Client: The target is a GYD domain protein from unclassified Betaproteobacteria.

Target sequence: MAKYLIVATYTADGMKGVLREGGSARRSTIADIVKNLDGSLEAFYFAFGVNDVYSIVDLPDNVTAAAMAMHISAAGMCRCDVTALLTPEEIDKSARTKMWFRPPGA

Starting minibinder: SDVNFKLLFNVTLAVERPRPRLVLLVWLRAMIRKSAKENGGTMSPEDKKLLKKAQKEIKKLKKKLAKSGDKKLLAYIKKIEASQ

The predicted pose of the binder on its target:
């Protein structure tokens, strides 16, 4: 399982859909989609600013996350960006990873 | 249409887990059918081929998940198919 930040901005048609459906119903729809992609919805918030939604999802892998993002974009209701997130513990693991390389000019 | 359904199909098939793959294929099928409706029922030869491939894979995955007893996923699939 990996964590992803999904940031979305609705098109005019997408926003009309949100206004018709409601915010809590939209969250429930997204939670069901993510659950059936073998994931879970950790956070979902509407926002004021250049972006309309900030969400955090758990998904099995990068390929599943990319496929979901491409399907969402292709539906034409919003533009979305997906950023893979790392936990502090994962950064601890990365910090312990050793690399060998020869410095230039050495 | 402006949507590259072949790319979506190939990316969807790269999803290894059967549950996500089935959900995404059902979405793809709906998008292809919607595009055809918006174009007066006309579908390109490429989109017709992709629709056939998607339907074949959906049928295969439904059988696999039914054999494994995944009632919740199959109920969810029925729900979203009814809304399409």
């Amino acid at each position: 399982m990996a964590k992803y930040l999904i940031v979305a901005t609705y098109t005019a048609d997408g926003m009309k859909g949100v206004l018709r459906e409601g915010g809590s119903a939209r969250r429930s729809t997204i939670a069901d989609i993510v659950k059936n992609l073998d994931g879970s919805l950790e956070a979902f918030y509407f926002a004021f600013g250049v972006n309309d939604v900030y969400s955090i999802v758990d998904l099995p892998d990068n390929v599943t996350a990319a496929a979901m993002a491409m399907h969402i974009s292709a539906a034409g209701m919003c533009r979305c960006d997906v950023t893979a997130l790392l936990t502090p513990e994962e950064i601890d693991k990365s910090a312990r990873t050793k690399m060998w390389f020869r410095p230039p000019g050495a | 249409s402006d949507v590259n359904f072949k790319l979506l199909f190939n990316v969807t098939l790269a999803v290894e887990r059967p549950r996500p793959r089935l959900v995404l294929l059902v979405w793809l099928r709906a998008m292809i059918r919607k595009s055809a409706k918006e174009n007066g029922g006309t579908m390109s030869p490429e989109d017709k081929k992709l629709l056939k491939k998607a339907q074949k894979e959906i049928k295969k995955l439904k059988k696999k998940l039914a054999k494994s007893g995944d009632k919740k996923l199959l109920a969810y699939i029925k729900k979203i198919e009814a809304s399409q």

Consultant: All structures and outcomes here come from computer predictions, not from laboratory measurements.

Client: The first mutant carries L7A, T42K and L73G. The binder's L7 rests on target M70 and its L73 on target N36, while T42 has no stable contact. What happens?

Consultant: Predicted affinity rises, and all three mutations are kept. A7 and K42 make no lasting contact, and G73 only grazes N36. Binder R19 shifts its packing from target D38 to N36. Both leucines seem dispensable, but the contacts don't explain the gain.

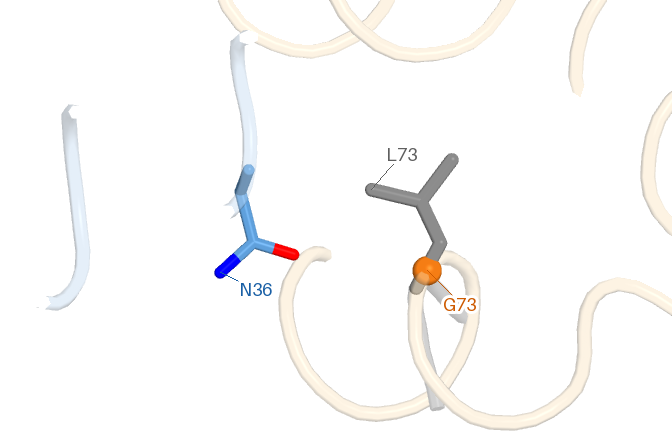
Binder L73G beside target N36, with the old side chain gray, the new one orange and target residues blue. The close-ups each come from a single predicted structure, whose polar contacts are dashed; some don't hold up in repeat predictions, and the text doesn't count them.

Client: What about adding W27M, M31H, K72E and Y76F? On the target, W27 meets I33 and H71, M31 meets H71 and A74, K72 brushes N36, and Y76 lies against D32 and N36.

Consultant: This ranks better and becomes the best design so far. M27 still touches target H71, while H31 hydrogen-bonds to it and contacts A74 and A75. F76 covers target D32, N36 and now I33, which position 27 gives up. The new hydrogen bond and nonpolar contact may both help, though no mutation is tested alone.

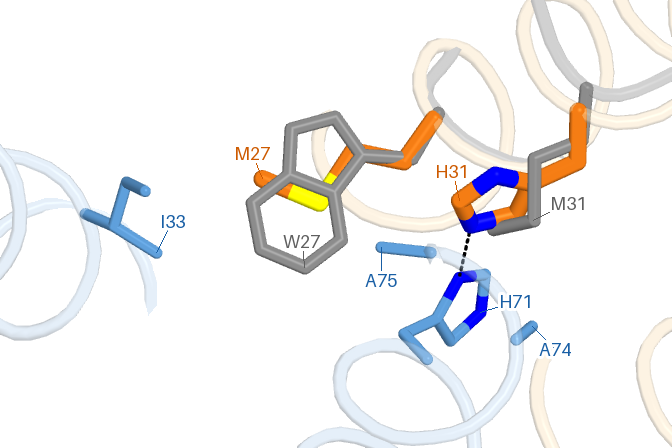
Binder M31H and W27M with target I33, H71, A74 and A75.

Client: From that design, how do L8R, L28R and K79A fare? L8 sits against target M70 and H71, L28 skims H71, and K79 forms a salt bridge with target D32.

Consultant: Predicted binding is far weaker, and no reliable bound arrangement emerges. Putting charge into a nonpolar contact and removing a salt bridge could both be costly.

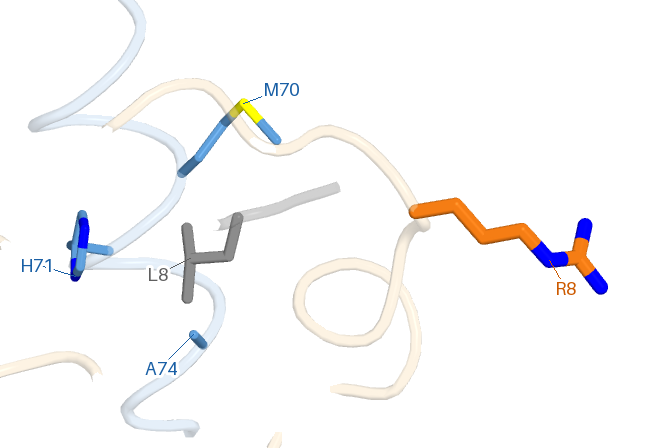
Binder L8R, overlaid on the earlier pose, with target M70, H71 and A74.

Client: And T12S, E72D and F76K? T12 hydrogen-bonds to target H71, E72 grazes target K35 and N36, and F76 covers target D32, I33 and N36.

Consultant: They bring a large predicted loss. S12 keeps the hydrogen bond, and D72 has no stable contact. K76 gains a salt bridge with D32 but leaves I33, suggesting that a charge pair cannot replace the ring's packing.

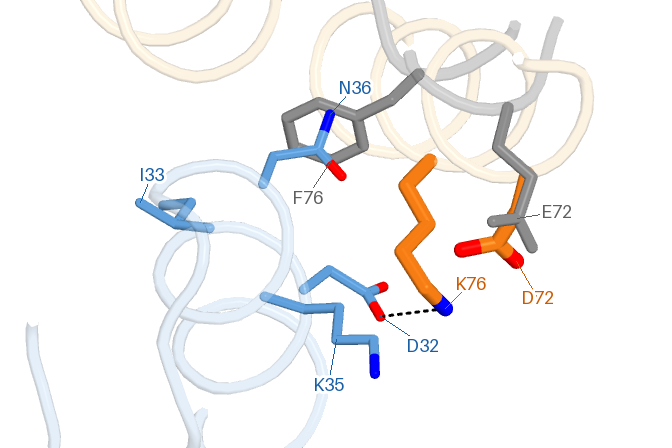
Binder F76K and E72D with target D32, I33, K35 and N36.

Client: Next come A7V, E72H, G73Q and F76N. A7 lightly touches target M70, while E72 and G73 brush target N36 beside the patch under F76.

Consultant: The mutant ranks far worse. V7 stays marginal, H72 and Q73 lack stable contacts, and N76 only skims N36. Helix 4 of the binder probably loses its hold when a small amide replaces the broad ring.

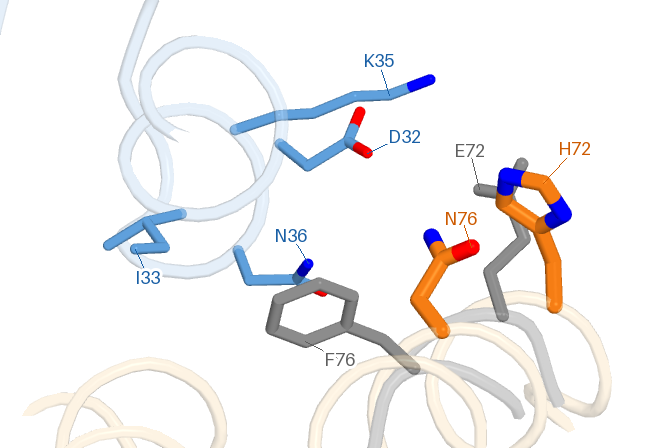
Binder F76N and E72H near target D32, I33, K35 and N36.

Client: What of A7K, A14M and L24K? The alanines graze target M70 and V63 respectively, and L24 nestles against target L37 and H71.

Consultant: Predicted affinity falls sharply, and the binder cannot be placed with confidence. L24K is a plausible cause, since burying a lysine strips water from its charge.

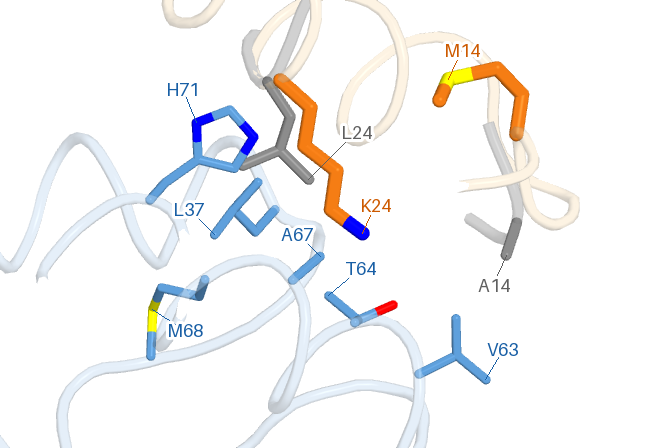
Binder L24K and A14M, overlaid on the earlier pose, with target L37, V63, A67 and H71.

Client: Suppose the mutations are K34Q, E72R, G73D and F76L. K34 brushes target A75 and M77, E72 and G73 border target N36, and F76 spans target D32, I33 and N36.

Consultant: The predicted effect is strongly negative. Q34, R72 and D73 hold no contacts, and L76 just reaches N36. Binder R19 gains a salt bridge to target D38, which apparently cannot offset the loosening of helix 4.

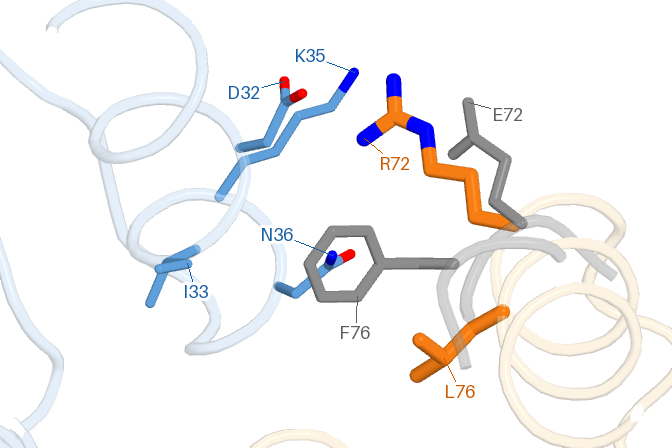
Binder F76L and E72R with target D32, I33, K35 and N36.

Client: How about A7L, L8N, V15L and L24E? On the target, A7 skims M70, L8 contacts M70 and H71, V15 contacts V63, and L24 contacts L37 and H71.

Consultant: Predicted binding is much weaker, with no trustworthy pose. L7 merely restores the starting residue and L15 stays nonpolar, so I suspect the polar replacements for the two leucines beside H71.

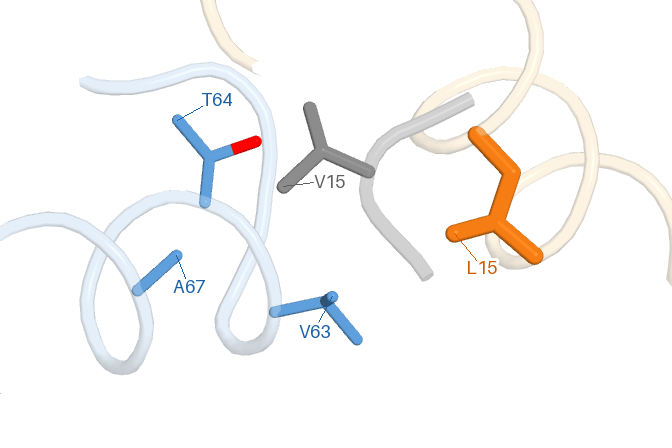
Binder V15L, overlaid on the earlier pose, with target V63, T64 and A67.

Client: What do A14E, L24F and H31M do? A14 grazes target V63, L24 meets target L37 and H71, and H31 hydrogen-bonds to H71 while touching target A74 and A75.

Consultant: Predicted affinity is about unchanged, so the mutations are not kept. F24 retains leucine's partners and adds target A67 and M68. M31 packs against H71 without the hydrogen bond, E14 remains peripheral, and binder V15 loses its packing against V63. Gains and losses may cancel.

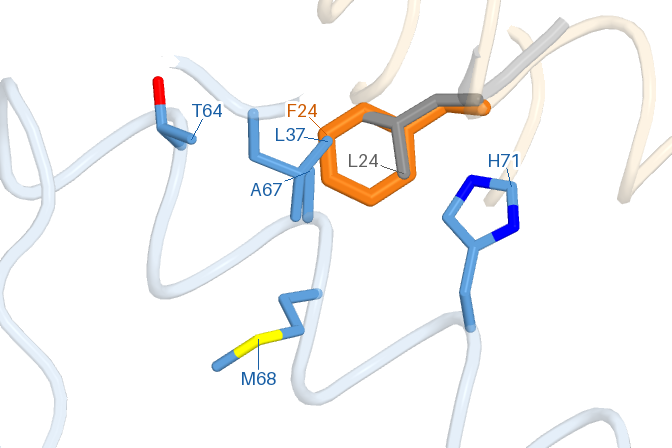
Binder L24F among target L37, T64, A67, M68 and H71.

Client: Consider L8H, V11Y, R19Y and P20F. L8 and V11 together cover target A67, M70 and H71, R19 hydrogen-bonds to target N36, and P20 rests on target L37 and D38.

Consultant: That ranks far worse, and its placement is uncertain. Large rings may not fit where compact valine and proline sit, and the arginine that supplied the hydrogen bond is gone too.

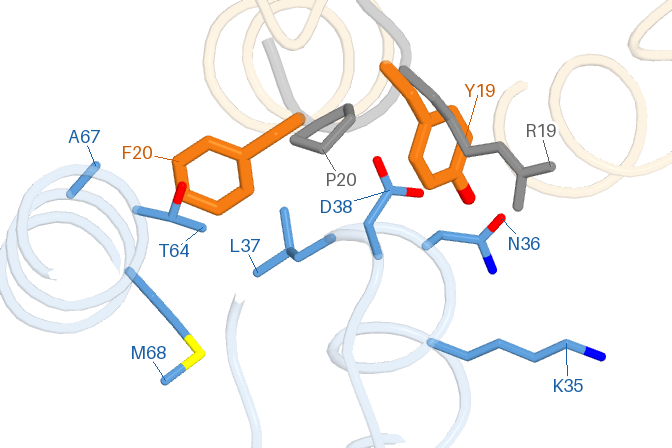
Binder P20F and R19Y, overlaid on the earlier pose, with target N36, L37, D38 and T64.

Client: And A7S, R17N, M27V and F76Q? A7 brushes target M70, R17 forms a salt bridge with target D38 and touches P60, M27 meets target H71, and F76 covers target D32, I33 and N36.

Consultant: The predicted loss is large. S7 has no stable contact, N17 and V27 scarcely reach their partners, and Q76 keeps only N36. Binder H31 and R19 also lose their hydrogen bonds, and K79 its salt bridge. The smaller side chains seem to loosen several patches at once.

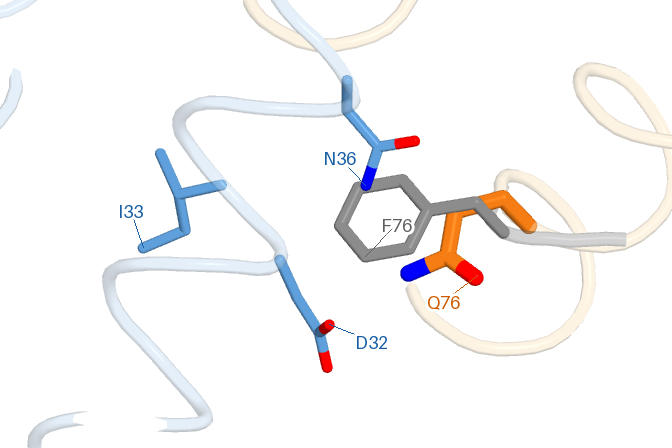
Binder F76Q with target D32, I33 and N36.

Client: What happens with A14M, M27L and F76L? A14 skims target V63, M27 leans on target H71, and F76 lies over target D32, I33 and N36.

Consultant: Predicted affinity falls steeply. M14 stays marginal, and L27 touches both I33 and H71. L76 contacts target D32, K35 and N36 but misses I33, while binder R19 trades its N36 hydrogen bond for a salt bridge to target D38. Plenty of contact remains, so the cause is unclear, though leucine may be a poor substitute for a flat ring.

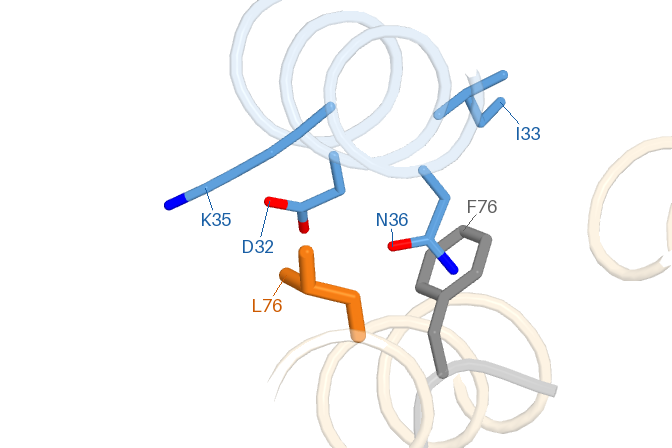
Binder F76L beside target D32, I33, K35 and N36.

Client: Take L8F, R17Q and L24Y. L8 touches target M70 and H71, R17 pairs with target D38, and L24 touches target L37 and H71.

Consultant: This gives much weaker predicted binding and no dependable pose. Glutamine cannot keep the salt bridge, and two new rings may crowd H71. Phenylalanine was tolerated at 24 in another combination, so any trouble from tyrosine there might involve its hydroxyl.

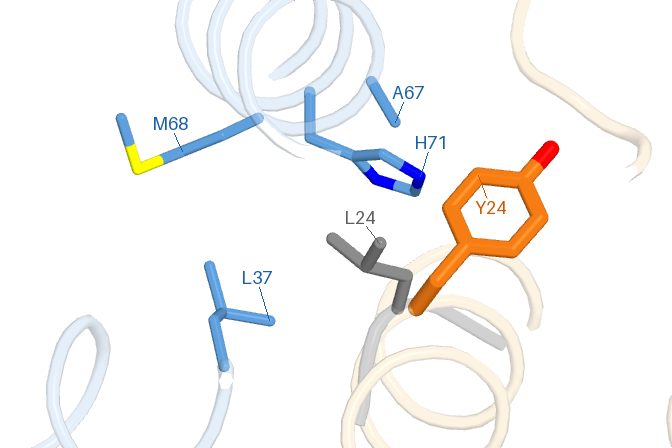
Binder L24Y, overlaid on the earlier pose, with target L37, A67, M68 and H71.

Client: Where do L8A, P20E, M27A and L28S lead? L8, M27 and, faintly, L28 touch target H71, while P20 sits against target L37 and D38.

Consultant: To a strongly negative predicted effect. A8 keeps its partners, A27 hardly reaches H71, and S28 gains a hydrogen bond to it. E20 puts a negative charge close to D38. That repulsion and thinner packing probably outweigh the added hydrogen bonding.

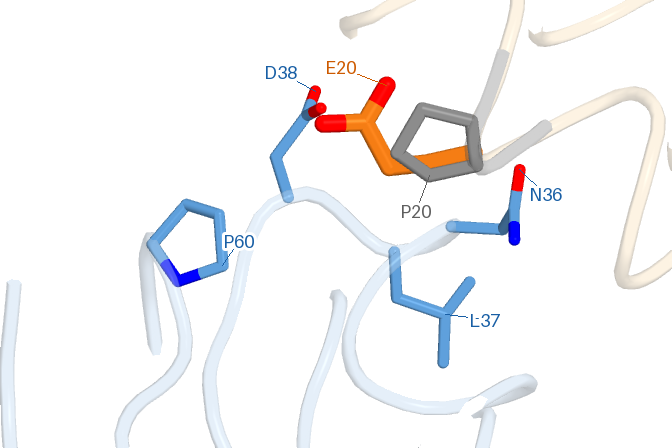
Binder P20E with target N36, L37, D38 and P60.

Client: How do V3I, V11Q, R17Y and V23Q compare? On the target, V3 contacts A74, V11 contacts A67 and M70, R17 contacts D38 and P60, and V23 contacts N36 and L37.

Consultant: The mutant ranks much worse, and its contacts are too uncertain to describe. Glutamines would bring polar groups to largely nonpolar surfaces, and tyrosine lacks the positive charge that suits D38. Either could contribute.

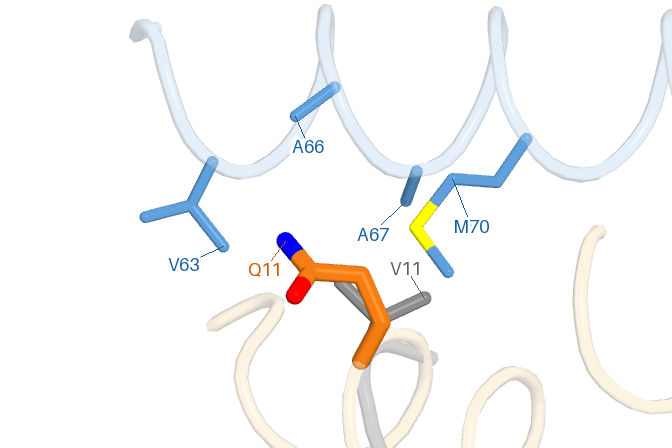
Binder V11Q with target V63, A66, A67 and M70.

Client: What about L8I, R19N and K34L? L8 lies on target M70 and H71, R19 hydrogen-bonds to target N36, and K34 grazes target A75 and M77.

Consultant: There is a large predicted loss, without a convincing bound structure. Isoleucine branches nearer the backbone than leucine and may fit differently, while asparagine lacks arginine's reach. These effects cannot be separated from that of K34L.

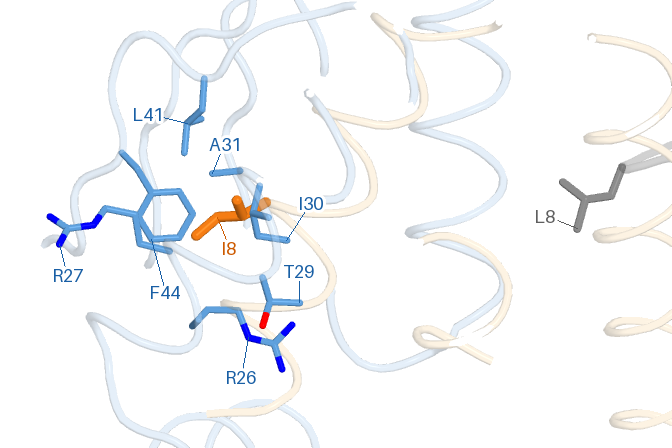
Binder L8I, overlaid on the earlier pose, with target R26, R27, T29, I30, A31, L41 and F44.

Client: And A14Y, K34E and F76L? A14 brushes target V63, K34 skims target A75 and M77, and F76 spans target D32, I33 and N36.

Consultant: Predicted binding is far weaker. Y14 only grazes V63, E34 has no stable contact, and L76 again trades I33 for target K35. Binder V15 loses its packing against V63, and R19 its hydrogen bond. F76L now appears in three different losing combinations, which makes it a likely contributor.

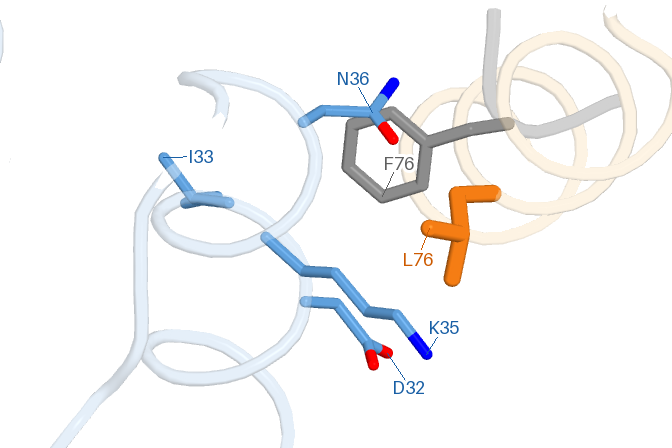
Binder F76L near target D32, I33, K35 and N36.

Client: What comes of V11I, R19N, L24Y and F76S? On the target, V11 meets A67 and M70, R19 bonds to N36, L24 meets L37 and H71, and F76 covers D32, I33 and N36.

Consultant: Predicted affinity falls a long way, leaving the pose unresolved. Serine is probably too small to replace the ring, but R19N and L24Y also appear in earlier losses, so the blame may be shared.

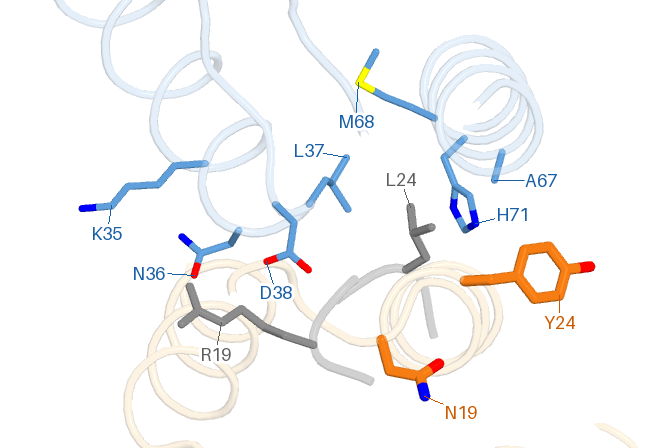
Binder L24Y and R19N, overlaid on the earlier pose, with target N36, L37, D38, M68 and H71.

Client: Which design is best overall?

Consultant: The second mutant, which carries L7A, W27M, M31H, T42K, K72E, L73G and Y76F. It ranks better than the start, and its interface is confidently predicted.

Final sequence: SDVNFKALFNVTLAVERPRPRLVLLVMLRAHIRKSAKENGGKMSPEDKKLLKKAQKEIKKLKKKLAKSGDKEGLAFIKKIEASQ

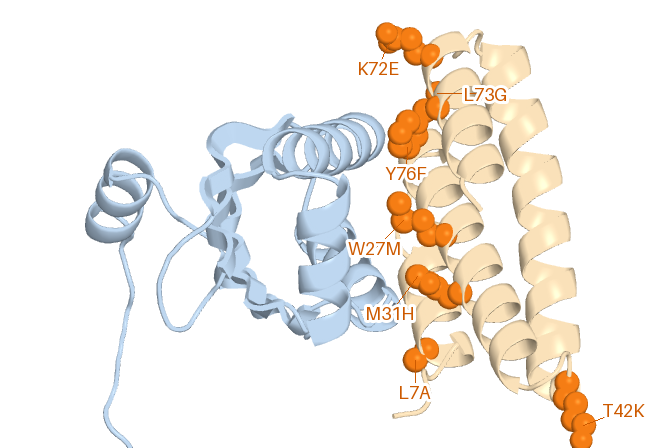
The final complex, with the target pale blue, the binder pale orange and side chains that differ from the start as orange spheres.

Client: What does this target want from a binder?

Consultant: The predictions favor a nonpolar core with polar contacts around it, though every mutant combines several mutations, so individual roles are inferred. Binder L8 and V11 cover target A67, M70 and H71, while P20, V23 and L24 surround target L37. Leucine at 8 and compact residues at 11 and 20 look safest, and 24 may also accept phenylalanine.

Target H71 receives packing from binder M27 and hydrogen bonds from T12 and H31. At the edges, the favored design pairs binder R17 and K79 with the acidic target residues D38 and D32, and binder R19 with target N36. Position 76 appears to want an aromatic ring over target D32, I33 and N36, since every mutant without one ranks far worse.

The predictions argue against charged or polar residues at binder positions 8, 11 and 24, a negative charge beside target D38, and replacing the arginines at 17 and 19. They also suggest that an extra salt bridge or hydrogen bond is a poor trade for established packing.